User: The target is the YozE SAM-like domain-containing protein from Streptomycetaceae, and the binder is a nanobody. Both chains are numbered sequentially from their first residue.
Target sequence: MDYQQNRTFRAWLVSYAQLHGPLGDLARSVLDDPEWPQGADDLERCRARLVARGADTGALDTLEEAWERYRRGR
Starting nanobody: QVQLVETGGGSVQAGDSLTLSCAASERSSNIVLMGWYRQVPGKEREPVAALLVDGDPPNYADSVEGRFTISRDNAKNTMYLRMSSLKPEDTAVYYCAALGQFGGGITLNYWGQGTQVTVSS

This is the structural model for those sequences.
Amino acid sequence: MDYQQNRTFRAWLVSYAQLHGPLGDLARSVLDDPEWPQGADDLERCRARLVARGADTGALDTLEEAWERYRRGR
Amino acid sequence: QVQLVETGGGSVQAGDSLTLSCAASERSSNIVLMGWYRQVPGKEREPVAALLVDGDPPNYADSVEGRFTISRDNAKNTMYLRMSSLKPEDTAVYYCAALGQFGGGITLNYWGQGTQVTVSS
Repeated sequence: MDYQQNRTFRAWLVSYAQLHGPLGDLARSVLDDPEWPQGADDLERCRARLVARGADTGALDTLEEAWERYRRGR
Repeated sequence: QVQLVETGGGSVQAGDSLTLSCAASERSSNIVLMGWYRQVPGKEREPVAALLVDGDPPNYADSVEGRFTISRDNAKNTMYLRMSSLKPEDTAVYYCAALGQFGGGITLNYWGQGTQVTVSS
């Protein structure tokens, strides 16, 4: 299996679902959201999804920080 | 409910391989995510490898990519982490973990007690 094919932002993010803290909270909410953006990595679509769900500023800040971690390497 | 027990840790030299095992006490259809995490004293626990039960390929930390492989044997309720080309930087306590999603928005984390891996240069 080519593990590079599962290197999406969602796959990376949900790996934190078992940890405490804001990143873990975000990861768990993503895992529980069947409408979370799949496929090609697109921060703006992810942000739009959180906004559509009524996310507060804290959750949106966490998304930005998660994206930056993801892009730099995990 | 679900209990996880890690085995296979130990002390090895740089370049060696080890395989960790995580035996679950029972199968649960509510488990949606399984994985391996590691912790160096004084640092936060970090993901190493994670597997969504429903079909995505595993996600690996960049630091272990190409060296570590997660797998499952469903008949034995056991998950594995095959670690090759080990480096001193891989020294840590390794934990297996499982996340269950239950009705009513309830999630439960299951963690093993950890197994030490020490890699000497």
The structures and the binding outcomes discussed here are all computed estimates based on predicted interfaces, and none has been measured. The first round makes four changes: Pro57→Ala, Pro58→Leu and Asn59→Tyr in CDR2, and Ala98→Gly in CDR3. How does it fare?

Expert: This variant is much less likely to bind, by the model, so the start remains the best design so far. Asn59 sits against the target's Ala11 and Trp12; Tyr59 keeps Trp12, adds Ser15 and loses Ala11. Leu58 gains Tyr3 and a backbone hydrogen bond with Asn6, while Ala57 and Gly98 keep the contacts of the residues they replace. Elsewhere, binder Asn109 loses its hydrogen bond to the backbone of Gln18. The contacts don't clearly explain so large a drop.

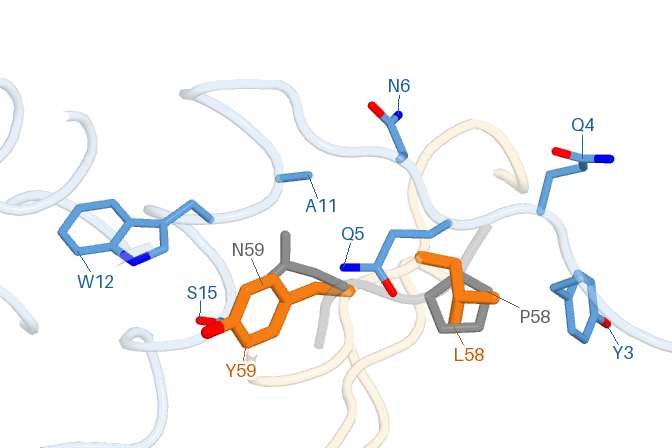
Asn59→Tyr and Pro58→Leu near target residues Tyr3, Asn6, Ala11, Trp12 and Ser15, with the old side chain gray, the new one orange and the target's residues blue. The close-ups each come from a single predicted structure, whose polar contacts are dashed; the text counts only contacts that most of the models share.

User: The next round changes Gly35→Asn in CDR1, plus Ala50→Lys, Asp56→Tyr and Pro57→Val in CDR2. What happens?

Expert: Affinity is expected to fall sharply, and nothing is carried forward. In the best design so far, Ala50 rests on the target's Ser15 and Pro57 on Asn6, while Gly35 and Asp56 have only slight contact with Gln18 and Asn6. The model finds no reliable placement for the variant, so its new contacts can't be read. One possible reason is that Lys50 brings a long, charged side chain to a spot where a small one fits.

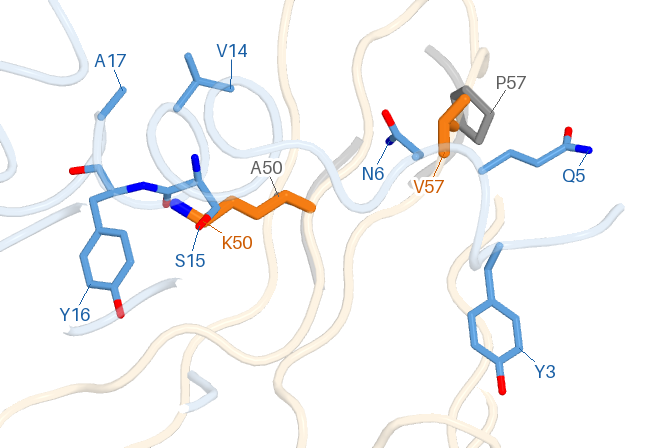
Pro57→Val and Ala50→Lys laid onto the earlier design's pose, near target residues Asn6, Val14 and Ser15.

User: Now two changes: Gly35→Gln in CDR1 and Asp56→Ser in CDR2. Does the model favor them?

Expert: No, it rates this variant much less likely to bind, and the best design so far stands. Both original residues only graze the target, Gly35 at Gln18 and Asp56 at Asn6. Again the predicted complex is too uncertain to show what replaces those contacts. Gln is far bulkier than Gly, so crowding near Gln18 may contribute, as it may have with Asn35, but neither round tests position 35 alone.

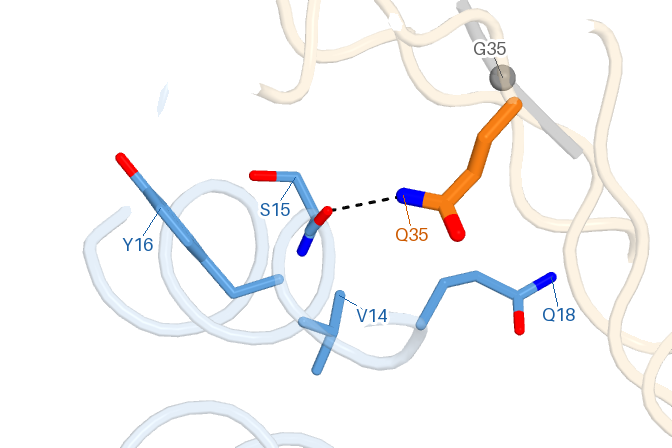
Gly35→Gln near target residues Val14, Ser15, Tyr16 and Gln18.

User: The next pair is in CDR3: Ala97→Pro and Tyr110→Ile. What is the outcome?

Expert: A large loss of affinity is expected, so both original residues stay. Ala97 and Tyr110 each lie at the edge of the target's Gln18 without a strong contact. The variant has no dependable pose to compare. Proline restricts the backbone and Ile removes an aromatic ring; either could disturb the loop, though the prediction can't say which matters.

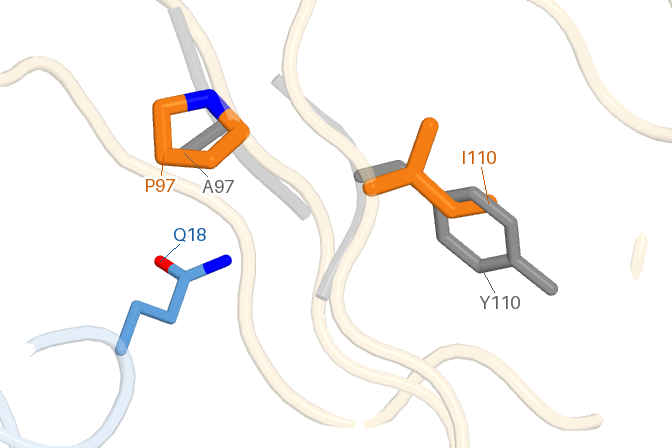
Ala97→Pro and Tyr110→Ile near target residue Gln18.

User: This round takes Pro57→Trp and Asn59→Asp in CDR2, with Leu99→Ile and Asn109→Gly in CDR3. How does it compare with the best design so far?

Expert: It is much less likely to bind, by the model, and is set aside. Four contact positions change at once: Pro57 at Asn6, Asn59 at Ala11 and Trp12, and Leu99 and Asn109 at Gln18. The model can't place the variant with confidence. One likely cost is at position 109, where Asn hydrogen-bonds to the backbone of Gln18, because Gly has no side chain to do so.

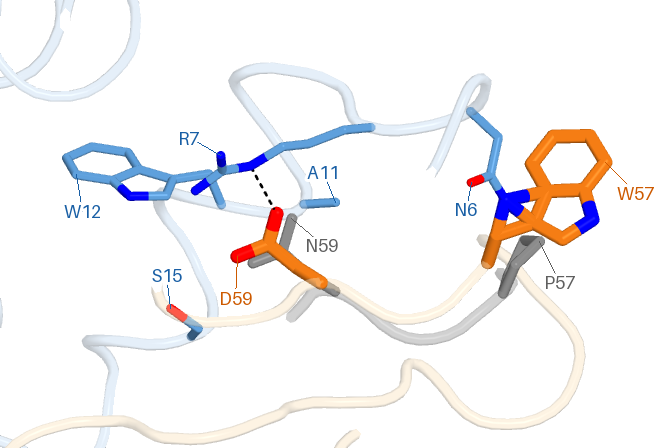
Asn59→Asp and Pro57→Trp near target residues Asn6, Arg7, Ala11 and Trp12.

User: Next come Leu52→Glu in CDR2 and Asn109→Ser in CDR3. Better or worse?

Expert: Better: the pair is expected to enhance affinity, and both changes are carried forward. Leu52 packs against the target's Val14. Glu52 keeps that contact, reaches Leu31 and forms a salt bridge with Arg10, so the opposite charges plausibly help. Ser109 hydrogen-bonds to Gln18 itself, whereas Asn109 bonded to its backbone. The two changes came together, so their shares of the gain can't be separated.

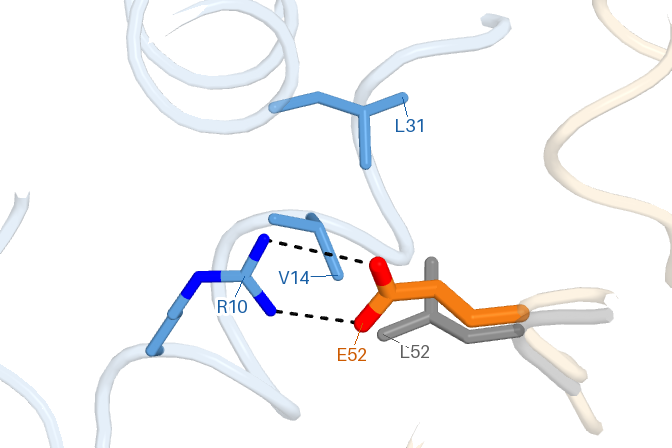
Leu52→Glu near target residues Arg10, Val14 and Leu31.

User: Building on that, the next round has Leu33→Ile in CDR1, Ala50→Ser and Asn59→Asp in CDR2, and Thr107→Lys in CDR3. What does the model say?

Expert: The variant is less likely to bind, by the model, so the best design so far is unchanged. Two new salt bridges appear, Asp59 with the target's Arg7 and Lys107 with Asp32. Against that, Ile33 shifts from Gln18 to Val14, Asp59 loses Trp12, and binder Glu65 no longer packs on Gln5. Ser50 still rests on Ser15. Perhaps the added charge doesn't repay the lost packing; in any case, more salt bridges don't guarantee a better prediction.

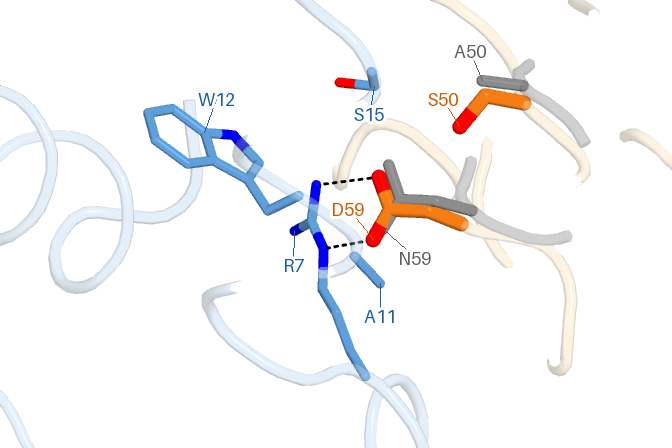
Asn59→Asp and Ala50→Ser near target residues Arg7, Ala11, Trp12 and Ser15.

User: Now Val32→Phe in CDR1, with Leu99→Pro, Gln101→Arg and Ser109→Val in CDR3. Where does this land?

Expert: Far behind: affinity is expected to drop strongly, and none of the four is kept. Val32 packs on the target's Leu31, Leu99 on Gln18, and Ser109 hydrogen-bonds to Gln18, while Gln101 lies loosely near Leu31 and Asp32. The new arrangement isn't predicted clearly enough to describe. Val109 has a nonpolar side chain that can't replace the Ser hydrogen bond, which may be part of the cost.

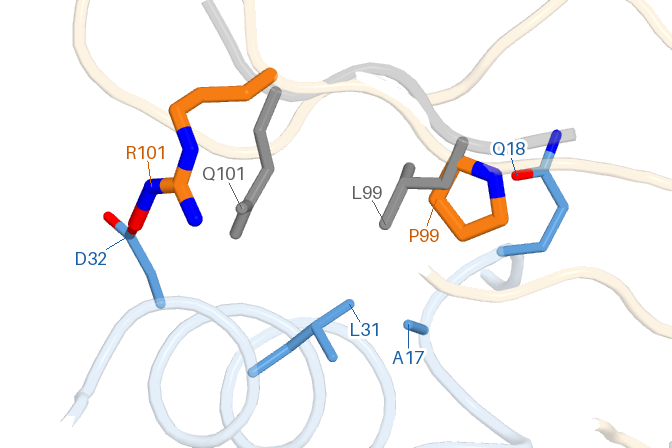
Leu99→Pro and Gln101→Arg near target residues Ala17, Gln18, Leu31 and Asp32.

User: The next four are Gly55→Arg and Pro58→Thr in CDR2, and Gly104→Pro and Thr107→Phe in CDR3. What is predicted?

Expert: This variant is more likely to bind, by the model, and all four changes join the best design so far. Phe107 packs on the target's Arg28, Leu31 and Asp32, where Thr107 had only light contact; its larger, aromatic surface may help. Thr58 now meets Tyr3 and shares a backbone hydrogen bond with Asn6. Arg55 hydrogen-bonds to Gln38, though it sits close to the like-charged Arg10. Pro104 adds only a slight touch at Asp32. No single change can claim the gain.

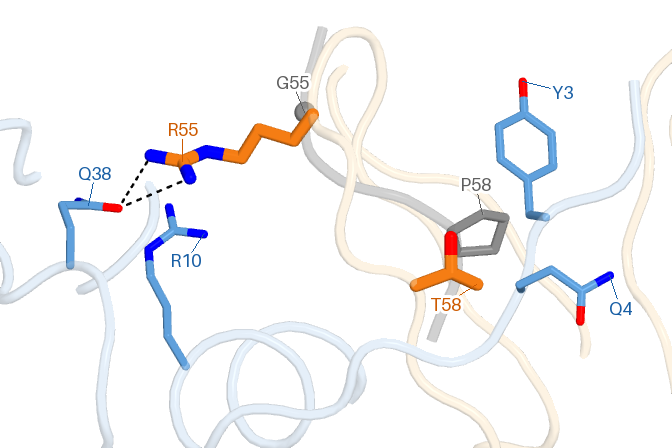
Pro58→Thr and Gly55→Arg near target residues Tyr3, Arg10 and Gln38.

User: From there, Leu33→Ala, Glu52→Lys, Arg55→Tyr and Ser109→Asp are tried together. How does the round turn out?

Expert: Binding is predicted to be much less likely, and the four original residues remain. Leu33 packs on the target's Val14 and Gln18, Glu52 pairs with Arg10, Arg55 bonds to Gln38, and Ser109 bonds to Gln18. No trustworthy pose emerges for the variant. Lys52 would put a positive charge where Glu52 meets the positive Arg10, a plausible source of repulsion, though three other contact positions change too.

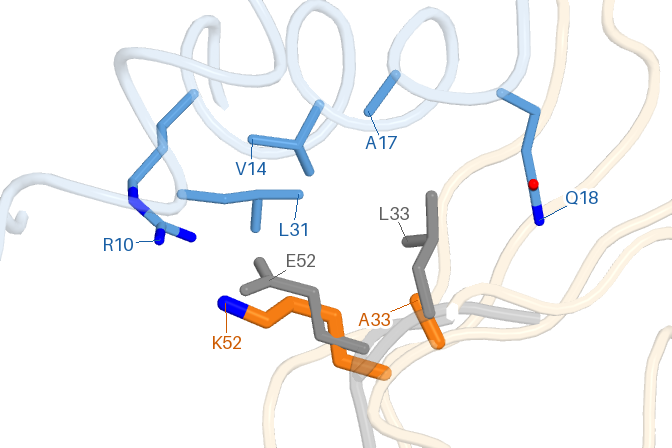
Glu52→Lys and Leu33→Ala laid onto the earlier design's pose, near target residues Arg10, Val14, Gln18 and Leu31.

User: What about milder swaps: Leu33→Ile, Arg55→Lys, Leu99→Val and Ser109→Ala?

Expert: Even these are expected to reduce affinity greatly, so the best design so far holds. Ile33 keeps the target's Val14 and gains Leu31 but loses Gln18. Lys55 stays near Arg10 without the hydrogen bond to Gln38. Val99 keeps Ala17 and adds Gln18. Ala109 has no polar side-chain group to preserve the bond to Gln18, and the lost hydrogen bonds may account for some of the drop.

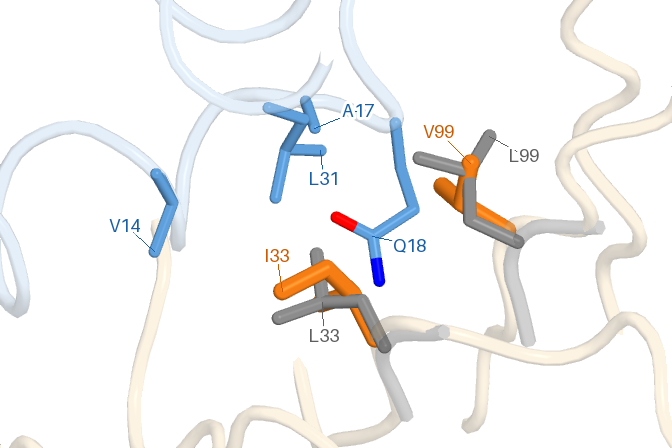
Leu33→Ile and Leu99→Val near target residues Val14, Ala17, Gln18 and Leu31.

User: The next round combines Leu33→Asp, Glu52→Val, Ala97→Leu and Ala98→Thr. What is the result?

Expert: The model makes it much less likely to bind, and no change is retained. Before the changes, Leu33 packs on the target's Val14 and Gln18, Ala97 also packs on Gln18, and Ala98 is only just within reach of it. What the new residues do is unclear, since the pose is unreliable. Val52 has no charge to pair with Arg10, which probably hurts, but the effect can't be isolated here.

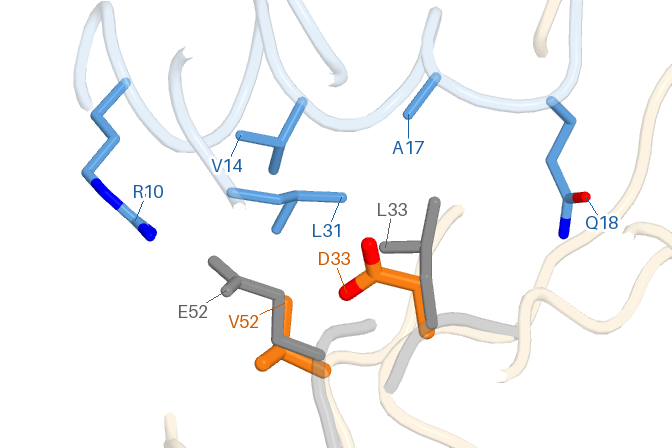
Glu52→Val and Leu33→Asp laid onto the earlier design's pose, near target residues Arg10, Val14 and Gln18.

User: Now just Met34→Leu in CDR1 and Gly105→Ser in CDR3. Any effect?

Expert: Essentially none: the variant is about as likely to bind, by the model, and the best design so far is kept as it is. Met34 has only a faint contact with the target's Gln18, and Leu34 has no steady one. Gly105 makes a backbone hydrogen bond to Asp32; Ser105 keeps it and adds another from its side chain. That extra bond brings no visible overall gain in this pairing.

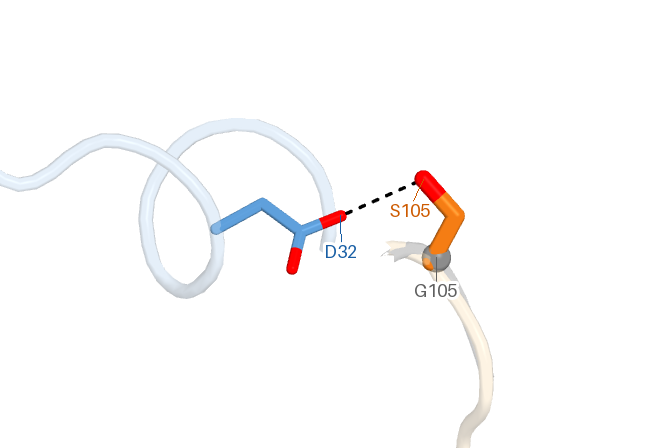
Gly105→Ser near target residue Asp32.

User: Two neighbors in CDR2 come next: Leu51→Glu and Glu52→Met. What is expected?

Expert: They are expected to reduce affinity, and both are dropped. Leu51 packs on the target's Tyr3, but Glu51 has no steady contact. Met52 still reaches Val14 but, being uncharged, loses the salt bridge with Arg10. Binder Asp56 forms a salt bridge with Arg10 instead, yet Thr58 and Tyr60 lose their contacts with Tyr3. Losing nonpolar packing at position 51 may matter as much as losing charge at 52.

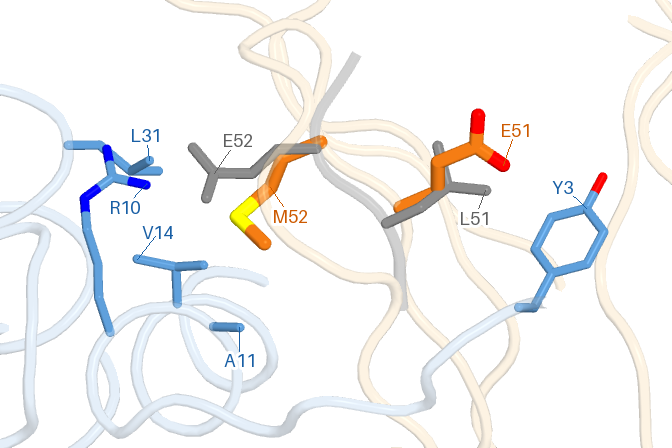
Glu52→Met and Leu51→Glu near target residues Tyr3, Arg10, Val14 and Leu31.

User: The next set is Ile31→Leu in CDR1, Asp56→Asn and Pro57→Thr in CDR2, and Gly105→Ser in CDR3. Does it help?

Expert: Yes, this variant is more likely to bind, by the model, and all four changes are carried forward. Asn56 and Thr58 each share a backbone hydrogen bond with the target's Gln4, Thr57 packs on Gln4 and Asn6, and Asn59 now bonds to the backbone of Asn6. Ser105 again adds its side-chain bond to Asp32, while position 31 has no steady contact before or after. The fuller contact with the Gln4 to Asn6 loop may outweigh some lost packing on Val14 and Leu19.

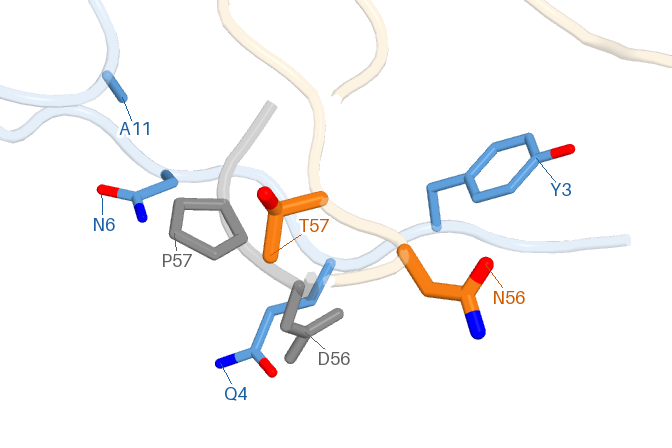
Pro57→Thr and Asp56→Asn near target residues Tyr3, Gln4 and Asn6.

User: On top of that, try Leu51→Thr, Thr57→Ile, Thr58→Arg and Ser105→Thr. Which way does it go?

Expert: Down: it is less likely to bind, by the model, and the best design so far stays put. Thr51 loses the target's Tyr3, and Ile57 has only weak contact with Gln4 and Ala11. Arg58 still packs on Tyr3 but gives up its backbone hydrogen bonds with Gln4 and Asn6. Thr105 keeps only the backbone bond to Asp32. Some packing on Val14 and Leu19 returns, which suggests that it doesn't make up for a weaker hold on the loop.

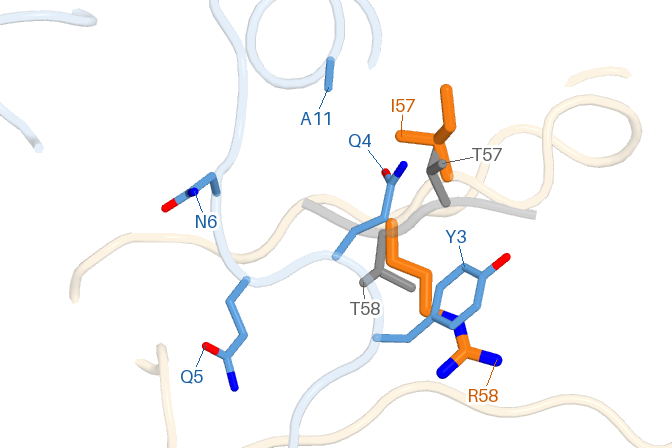
Thr58→Arg and Thr57→Ile near target residues Tyr3, Gln4, Asn6 and Ala11.

User: And Leu99→Gln with Ser105→Tyr, both in CDR3?

Expert: A large drop in affinity is expected, so neither is adopted. Leu99 packs on the target's Ala17, whereas Gln99 moves to Gln18. Tyr105 keeps the backbone bond to Asp32, packs on that residue and bonds to Arg53, but loses the side-chain bond to Asp32. Exchanging a nonpolar side chain for a polar one at Ala17 may cost something, though these contacts don't fully explain the size of the drop.

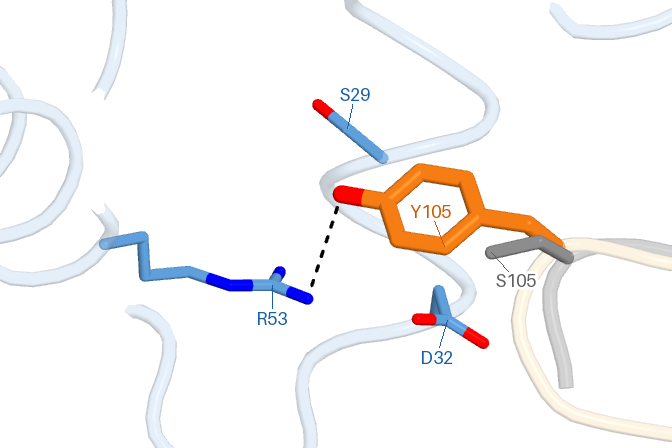
Ser105→Tyr near target residues Asp32 and Arg53.

User: Which design is best overall?

Expert: It is the one that gained Leu31, Asn56, Thr57 and Ser105, on top of Glu52, Ser109, Arg55, Thr58, Pro104 and Phe107. By the model, it is much more likely to bind than the start.
Final nanobody: QVQLVETGGGSVQAGDSLTLSCAASERSSNLVLMGWYRQVPGKEREPVAALEVDRNTTNYADSVEGRFTISRDNAKNTMYLRMSSLKPEDTAVYYCAALGQFGPSIFLSYWGQGTQVTVSS

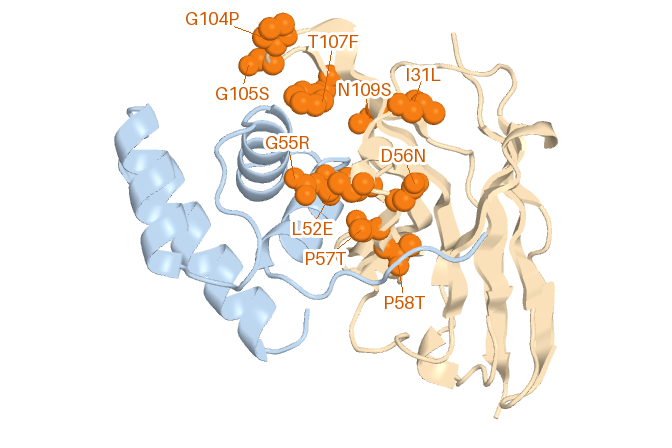
The whole final complex, with the target pale blue, the nanobody pale orange and the side chains that differ from the start shown as orange spheres.

User: So what does this target want from a binder?

Expert: The predictions favor a negative side chain at position 52, facing the target's Arg10: Glu arrived in a gain, while Lys, Val and Met all came in losing rounds. They favor nonpolar Leu at 51 for Tyr3, at 33 for Gln18 and at 99 for Ala17; every substitute tried at these positions fell in a losing round, even the close relatives Ile and Val.

Along the loop from Gln4 to Asn6, Asn56, Thr57, Thr58 and Asn59 suit the model best, with backbone hydrogen bonds doing much of the work. At 109, a small polar Ser that bonds to Gln18 fares better than Gly, Val, Asp or Ala. Near Asp32, the bulky aromatic Phe107 and the small Ser105 look favorable, whereas Thr or Tyr at 105 came with losses.

The things to avoid are bulk at Gly35, Lys at Ala50, Pro or Leu at Ala97, and positive charge at 52. Most of these changes were made in company, so each lesson is a lead to test alone rather than a settled rule.